Biochemist: The target is a putative transcriptional regulator from Enterobacterales, and the binder is a 72-residue minibinder with three helices.

Target: MKRDSFTNGVIDQTLHWIDENIHERVTLDDLARKTGYSKWHFQRLFYARMSITAASYIRNAKLMRSVIDLKFSDRNIISIAEKYGFSSQQSYTRTFKHVMKCTPSLCRTRCDSSLTDMAPGDVCKACRQMFSHDE

Starting binder: MDDDDDDESTIMFFKMFVKVPDEIAFIKKKGGEDGSEIIKKGLEAFEKYAEKSSSPAVKFFTKSIVKLILKL

What is the site like?

Structural biologist: It is largely helical and hydrophobic, centred on target M64, V67 and I68, with flanking patches around Y57 and M130 and basic residues at R59, K71 and R110. All the structures and binding effects here are predictions, not measurements.

Biochemist: With the starting binder as the working design, what do F14Y, I38L and K41A do?

Structural biologist: They are predicted to destabilize the complex. In helix 1, F14 lies against target N60, M64, V99 and M100, whereas tyrosine keeps only M100 as the binder shifts. In helix 2, position 38 loses target P120 and V123, and 41 has no lasting contact either way. Reduced packing is the likely cost.

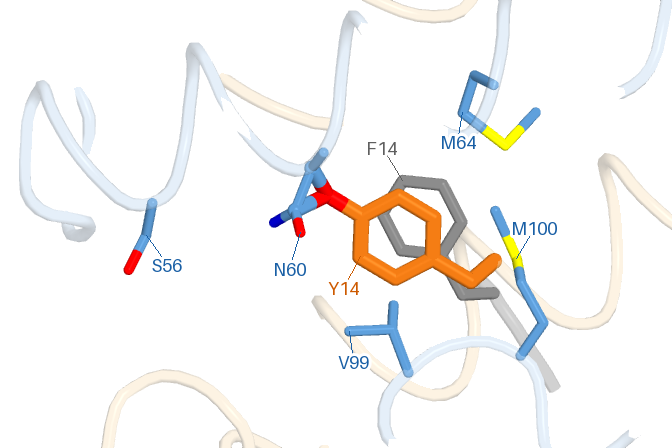
F14Y near target N60, M64, V99 and M100, with the old side chain gray, the new one orange and target residues blue. In every panel, a dashed line is a polar contact in that particular model; the text goes by what most predictions agree on, which may be fewer bonds.

Biochemist: What about D7L with S64P?

Structural biologist: That mutant is a far poorer predicted binder and cannot be placed reliably. Loop residue D7 only grazes the target, while S64 hydrogen-bonds to target D19. Proline lacks a backbone amide hydrogen and may distort helix 3.

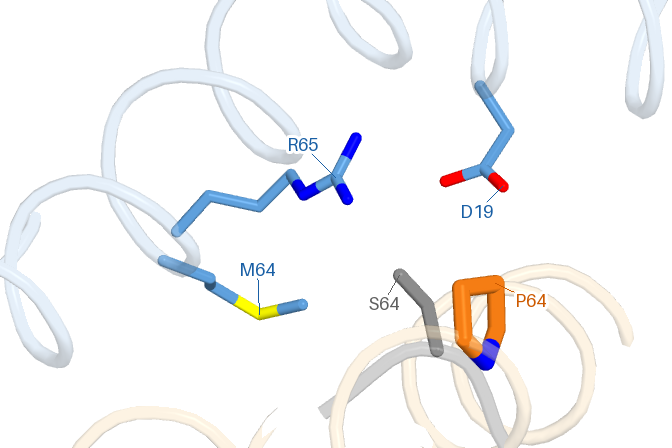
S64P beside target D19, M64 and R65.

Biochemist: And F13M with K30S?

Structural biologist: The modelled interaction gets weaker. F13 rests on target M64, but methionine loses that contact and the binder moves. Neither residue at 30 engages the target steadily, so the missing ring is the likelier cause.

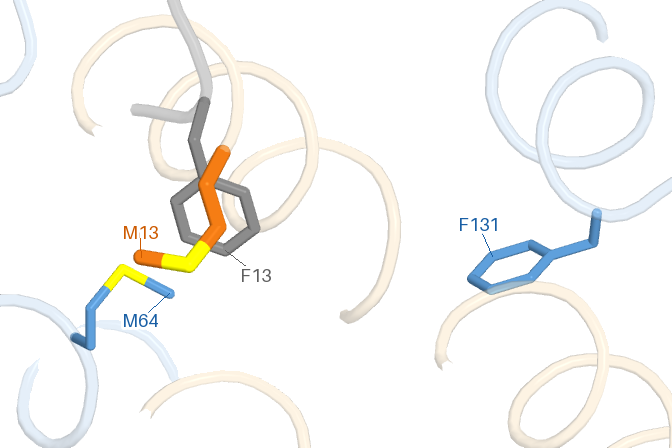
F13M with target M64 and F131.

Biochemist: How do K15F, P56I and A57R fare?

Structural biologist: They are predicted to be very damaging, leaving no dependable binding arrangement. K15 has no regular partner, but in helix 3, P56 meets target R49 and M50, and A57 meets target I52. A long, charged arginine may fit badly there.

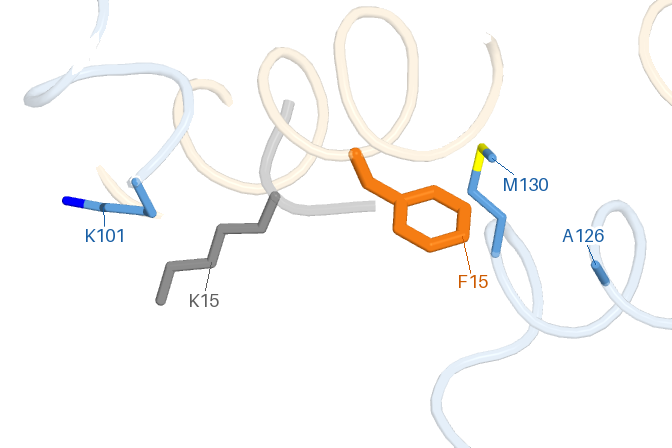
K15F overlaid on the earlier design's pose, near target K101, A126 and M130.

Biochemist: What happens with K28L, F46M and L72Y?

Structural biologist: This is a poorer predicted binder. L28 gains packing against target F72, and the terminal Y72 keeps leucine's partners, target I68 and F72. However, position 46 in helix 2 loses target C127 and M130, and helix 3 loosens as the binder shifts, which probably outweighs the gain.

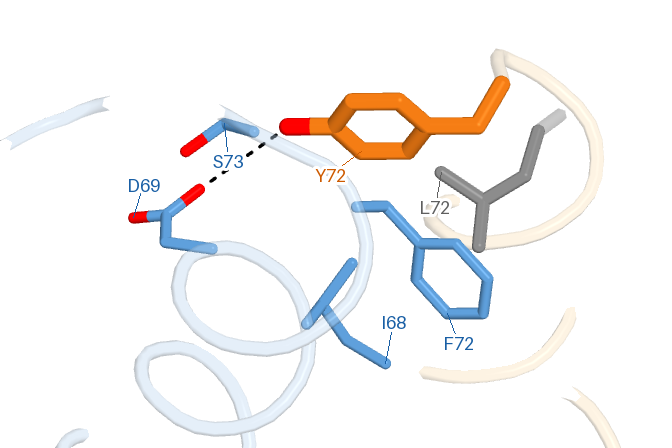
L72Y beside target I68 and F72.

Biochemist: And F26Y with I38V?

Structural biologist: The pair is predicted to be tolerated, without benefit, so the working design stays. Position 26 keeps target L115 and trades T116 and M118 for P120, while the shorter V38 loses contact. The original packing here appears dispensable.

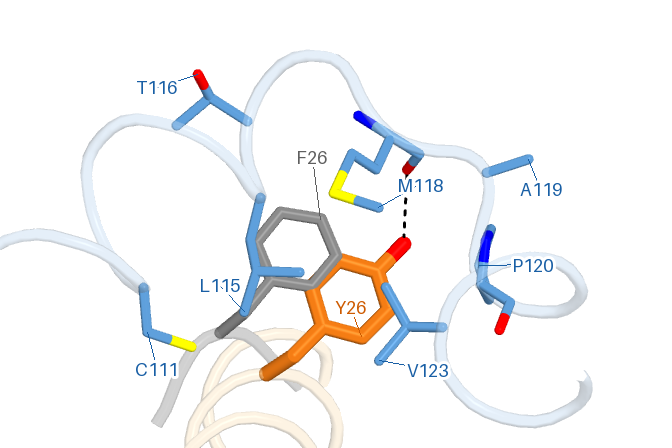
F26Y among target L115, T116, M118 and P120.

Biochemist: What of F46L with I69S?

Structural biologist: These substitutions are predicted to destabilize the complex, and the binder's placement becomes uncertain. F46 normally covers target C127 and M130, and I69 meets target I68. A smaller leucine and a polar serine plausibly bury those surfaces less well.

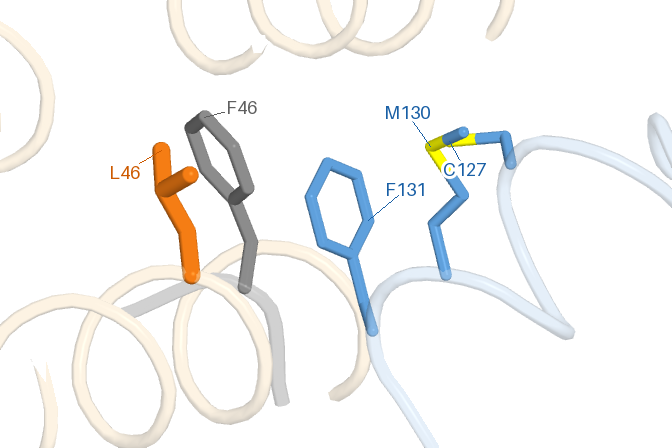
F46L near target C127, M130 and F131.

Biochemist: How about V18W and F26W?

Structural biologist: The modelled interaction is about as strong as before. V18 hardly reaches the target, whereas W18 contacts target M100, C102 and C107. W26, however, gives up target L115, T116 and M118. Gains and losses may cancel as the binder repositions.

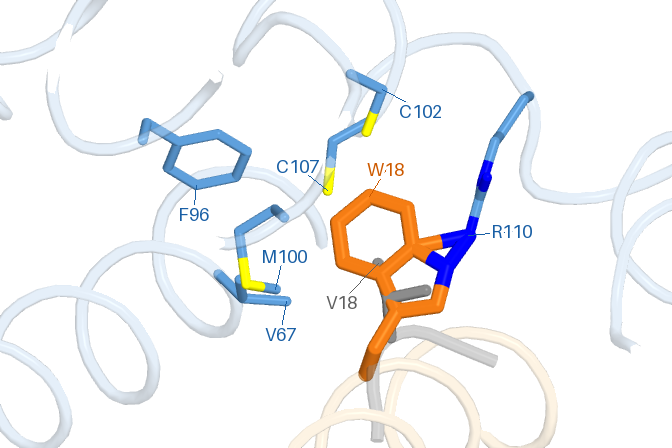
V18W with target M100, C102 and C107.

Biochemist: And F46G with F61L?

Structural biologist: They are predicted to be damaging. Glycine has no side chain to offer target C127 and M130, and may weaken helix 2. L61 retains target Y57, A61 and M64 but loses N60. The shifted binder also loses the salt bridge from D22 to target R110.

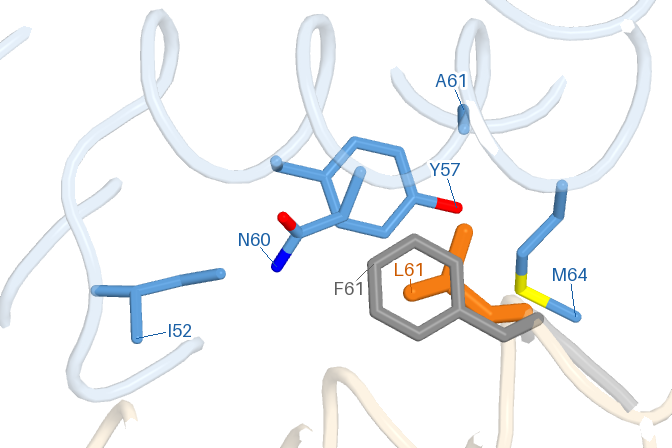
F61L against target Y57, N60, A61 and M64.

Biochemist: What do F13E, I65K and L68V do?

Structural biologist: The modelled interaction gets much weaker, with no trustworthy placement. F13 and I65 both cover target M64, and I65 and L68 cover target I68. Burying charges against those nonpolar side chains is probably costly, and valine has less reach than leucine.

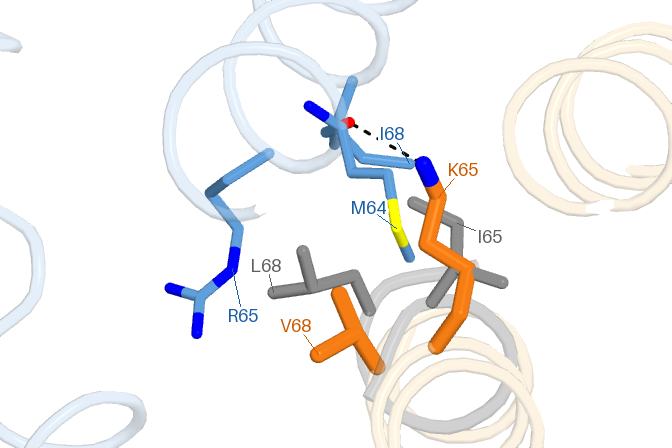
I65K and L68V facing target M64, R65 and I68.

Biochemist: And V18M with F60L?

Structural biologist: Together they are predicted to be neutral. M18 reaches target V67 and M100, while position 60 keeps target L15 and exchanges Y57 for M50. Both sites seem to accept other hydrophobic shapes.

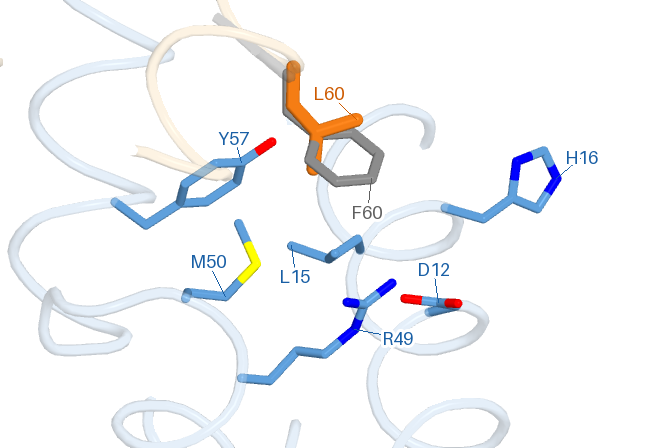
F60L near target L15, M50 and Y57.

Biochemist: What about V20L with S64L?

Structural biologist: Predicted binding is essentially unchanged, and the starting sequence remains the working design. Position 20 moves from target M130 to M118. L64 replaces the hydrogen bond to target D19 with packing against target A61 and M64, suggesting that bond is not essential.

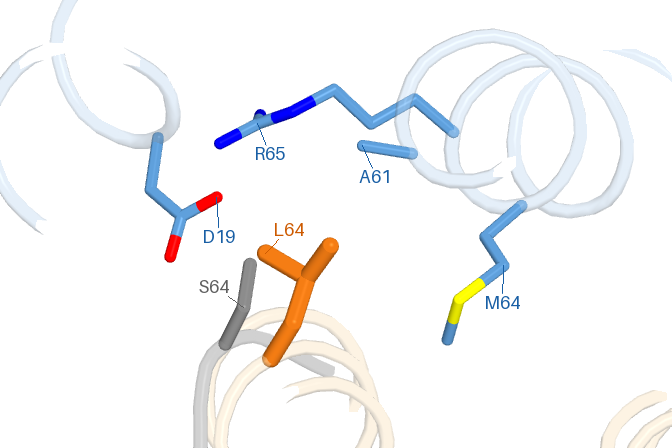
S64L with target D19, A61 and M64.

Biochemist: How do F26G, G42L and F60V fare?

Structural biologist: This mutant is a far better predicted binder and becomes the working design. In helix 2, G42 only brushes target V123, but leucine nestles among target L115, C127, M130 and F131. G26 sheds most of its packing, perhaps making room, and V60 keeps target L15 and Y57 while adding M50. The binder shifts, and K19 hydrogen-bonds to the backbone of target M130. Filling the hydrophobic patch is a plausible explanation, though no substitution is isolated.

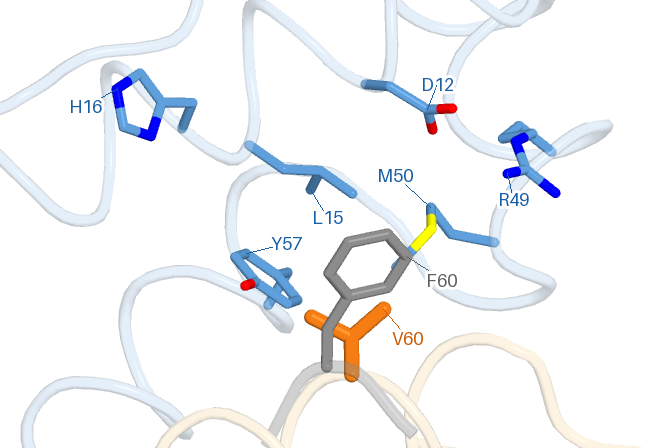
F60V among target L15, M50 and Y57.

Biochemist: From there, what do L42A and V60I do?

Structural biologist: They are predicted to destabilize the complex greatly. Alanine abandons leucine's patch and touches only target C124, while I60 keeps only target M50. K19 also loses its hydrogen bond. Side-chain fit may matter at both positions.

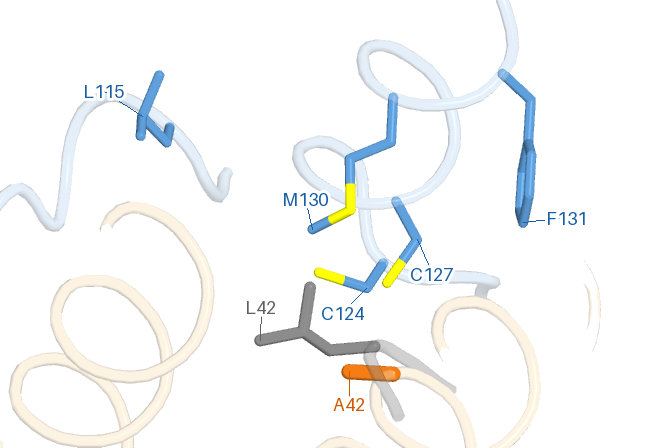
L42A near target L115, C124, C127, M130 and F131.

Biochemist: And D2E, F14Y and P21Y?

Structural biologist: The result is a much poorer predicted binder. Y14 keeps its packing and hydrogen-bonds to target N60, and Y21 adds target I68 and F72. But in the N-terminal loop, position 2 loses a backbone hydrogen bond to target R59, and D6 loses its bonds to target R59 and N60. Those losses may contribute, though the contacts do not clearly explain so large a drop.

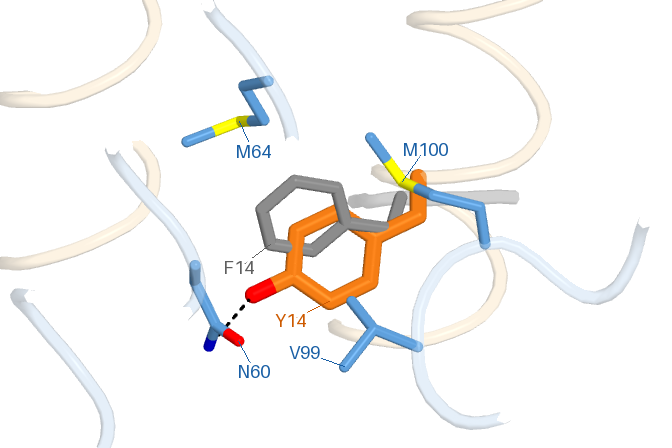
F14Y beside target N60, M64, V99 and M100.

Biochemist: What about D22I with L42A?

Structural biologist: They are predicted to be severely damaging, and no reliable complex emerges. Isoleucine cannot replace the salt bridges from D22 to target K71 and R110, and alanine again removes the bulk at 42. Either could be responsible.

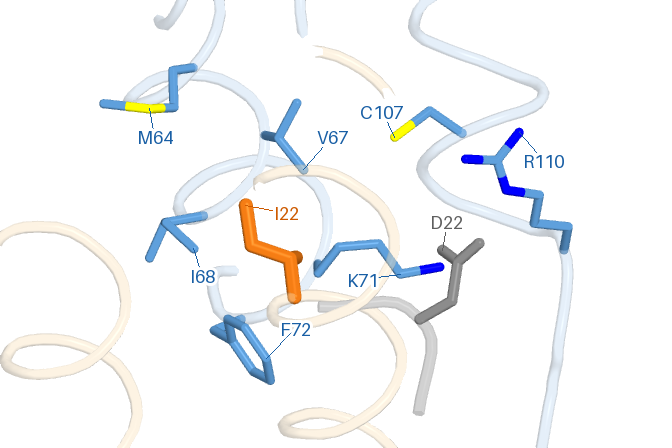
D22I overlaid on the earlier design's pose, near target K71 and R110.

Biochemist: And I24L with P56V?

Structural biologist: The modelled interaction gets far weaker. L24 nearly loses target F72, and position 56 moves from target M50 to R49. As the binder shifts, F13 leaves target M64 and M16 leaves target F131. Altered branching at 24 may unseat helix 1.

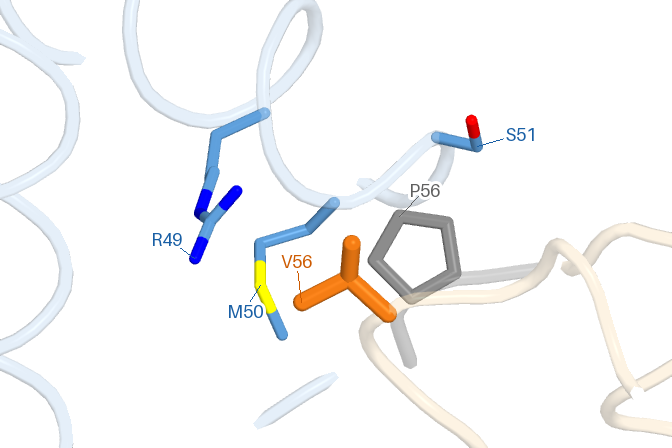
P56V with target R49, M50 and S51.

Biochemist: And M16K with P56V?

Structural biologist: This pair is predicted to stabilize the complex and joins the working design. K16 keeps methionine's contact with target F131, and adds a hydrogen bond to the backbone of target S132 and a salt bridge with target D134. Its hydrocarbon stem and charged tip seem suited to that mixed surface. V56 touches both target R49 and M50. Its presence here points to I24L as the previous mutant's likelier liability.

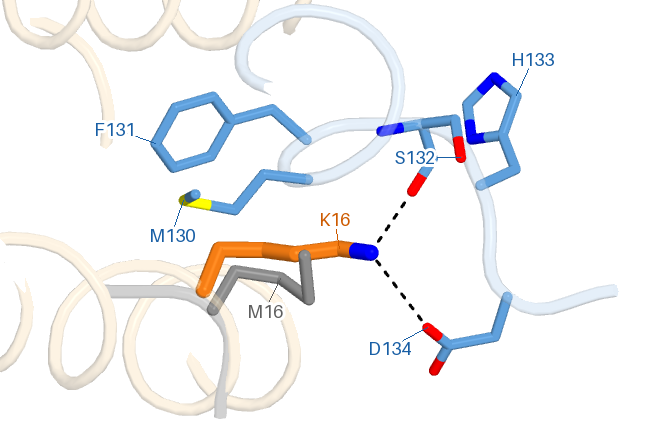
M16K beside target F131, S132 and D134.

Biochemist: Which design is best overall?

Structural biologist: That one, carrying M16K, F26G, G42L, P56V and F60V. It is a far better predicted binder than the start, with a confidently modelled interface.

Final binder: MDDDDDDESTIMFFKKFVKVPDEIAGIKKKGGEDGSEIIKKLLEAFEKYAEKSSSVAVKVFTKSIVKLILKL

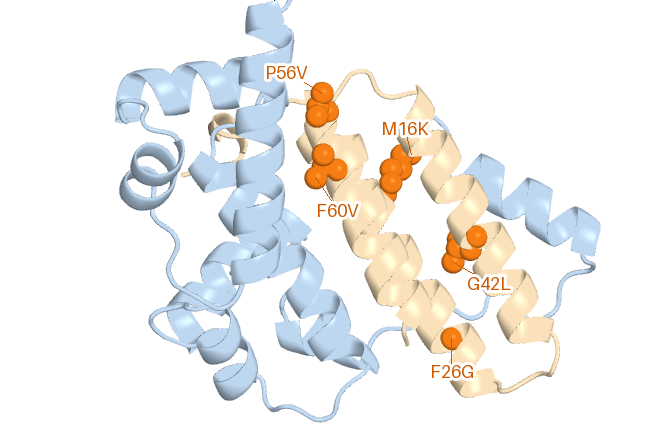
The final complex, with the target pale blue, the binder pale orange and side chains that differ from the start as orange spheres.

Biochemist: So what does this target want from a binder?

Structural biologist: The predictions favor a hydrophobic centre: binder F13, F14, F17, F61 and I65 around target M64, with I24 against target F72. They also favor leucine at 42, alongside glycine at 26, and phenylalanine at 46 for the patch around target F131. At the rim, they favor complementary charges: D6 for target R59, D22 for target K71 and R110, and K16 for target D134. Valine suits binder positions 56 and 60, while 18 and 26 accept varied side chains.

Because the substitutions come in groups, individual preferences are inferences. Still, the predictions argue against charges in the hydrophobic centre, proline at 64, tyrosine at 14, leucine at 24, smaller side chains at 42 or 46, and removing the acid at 22.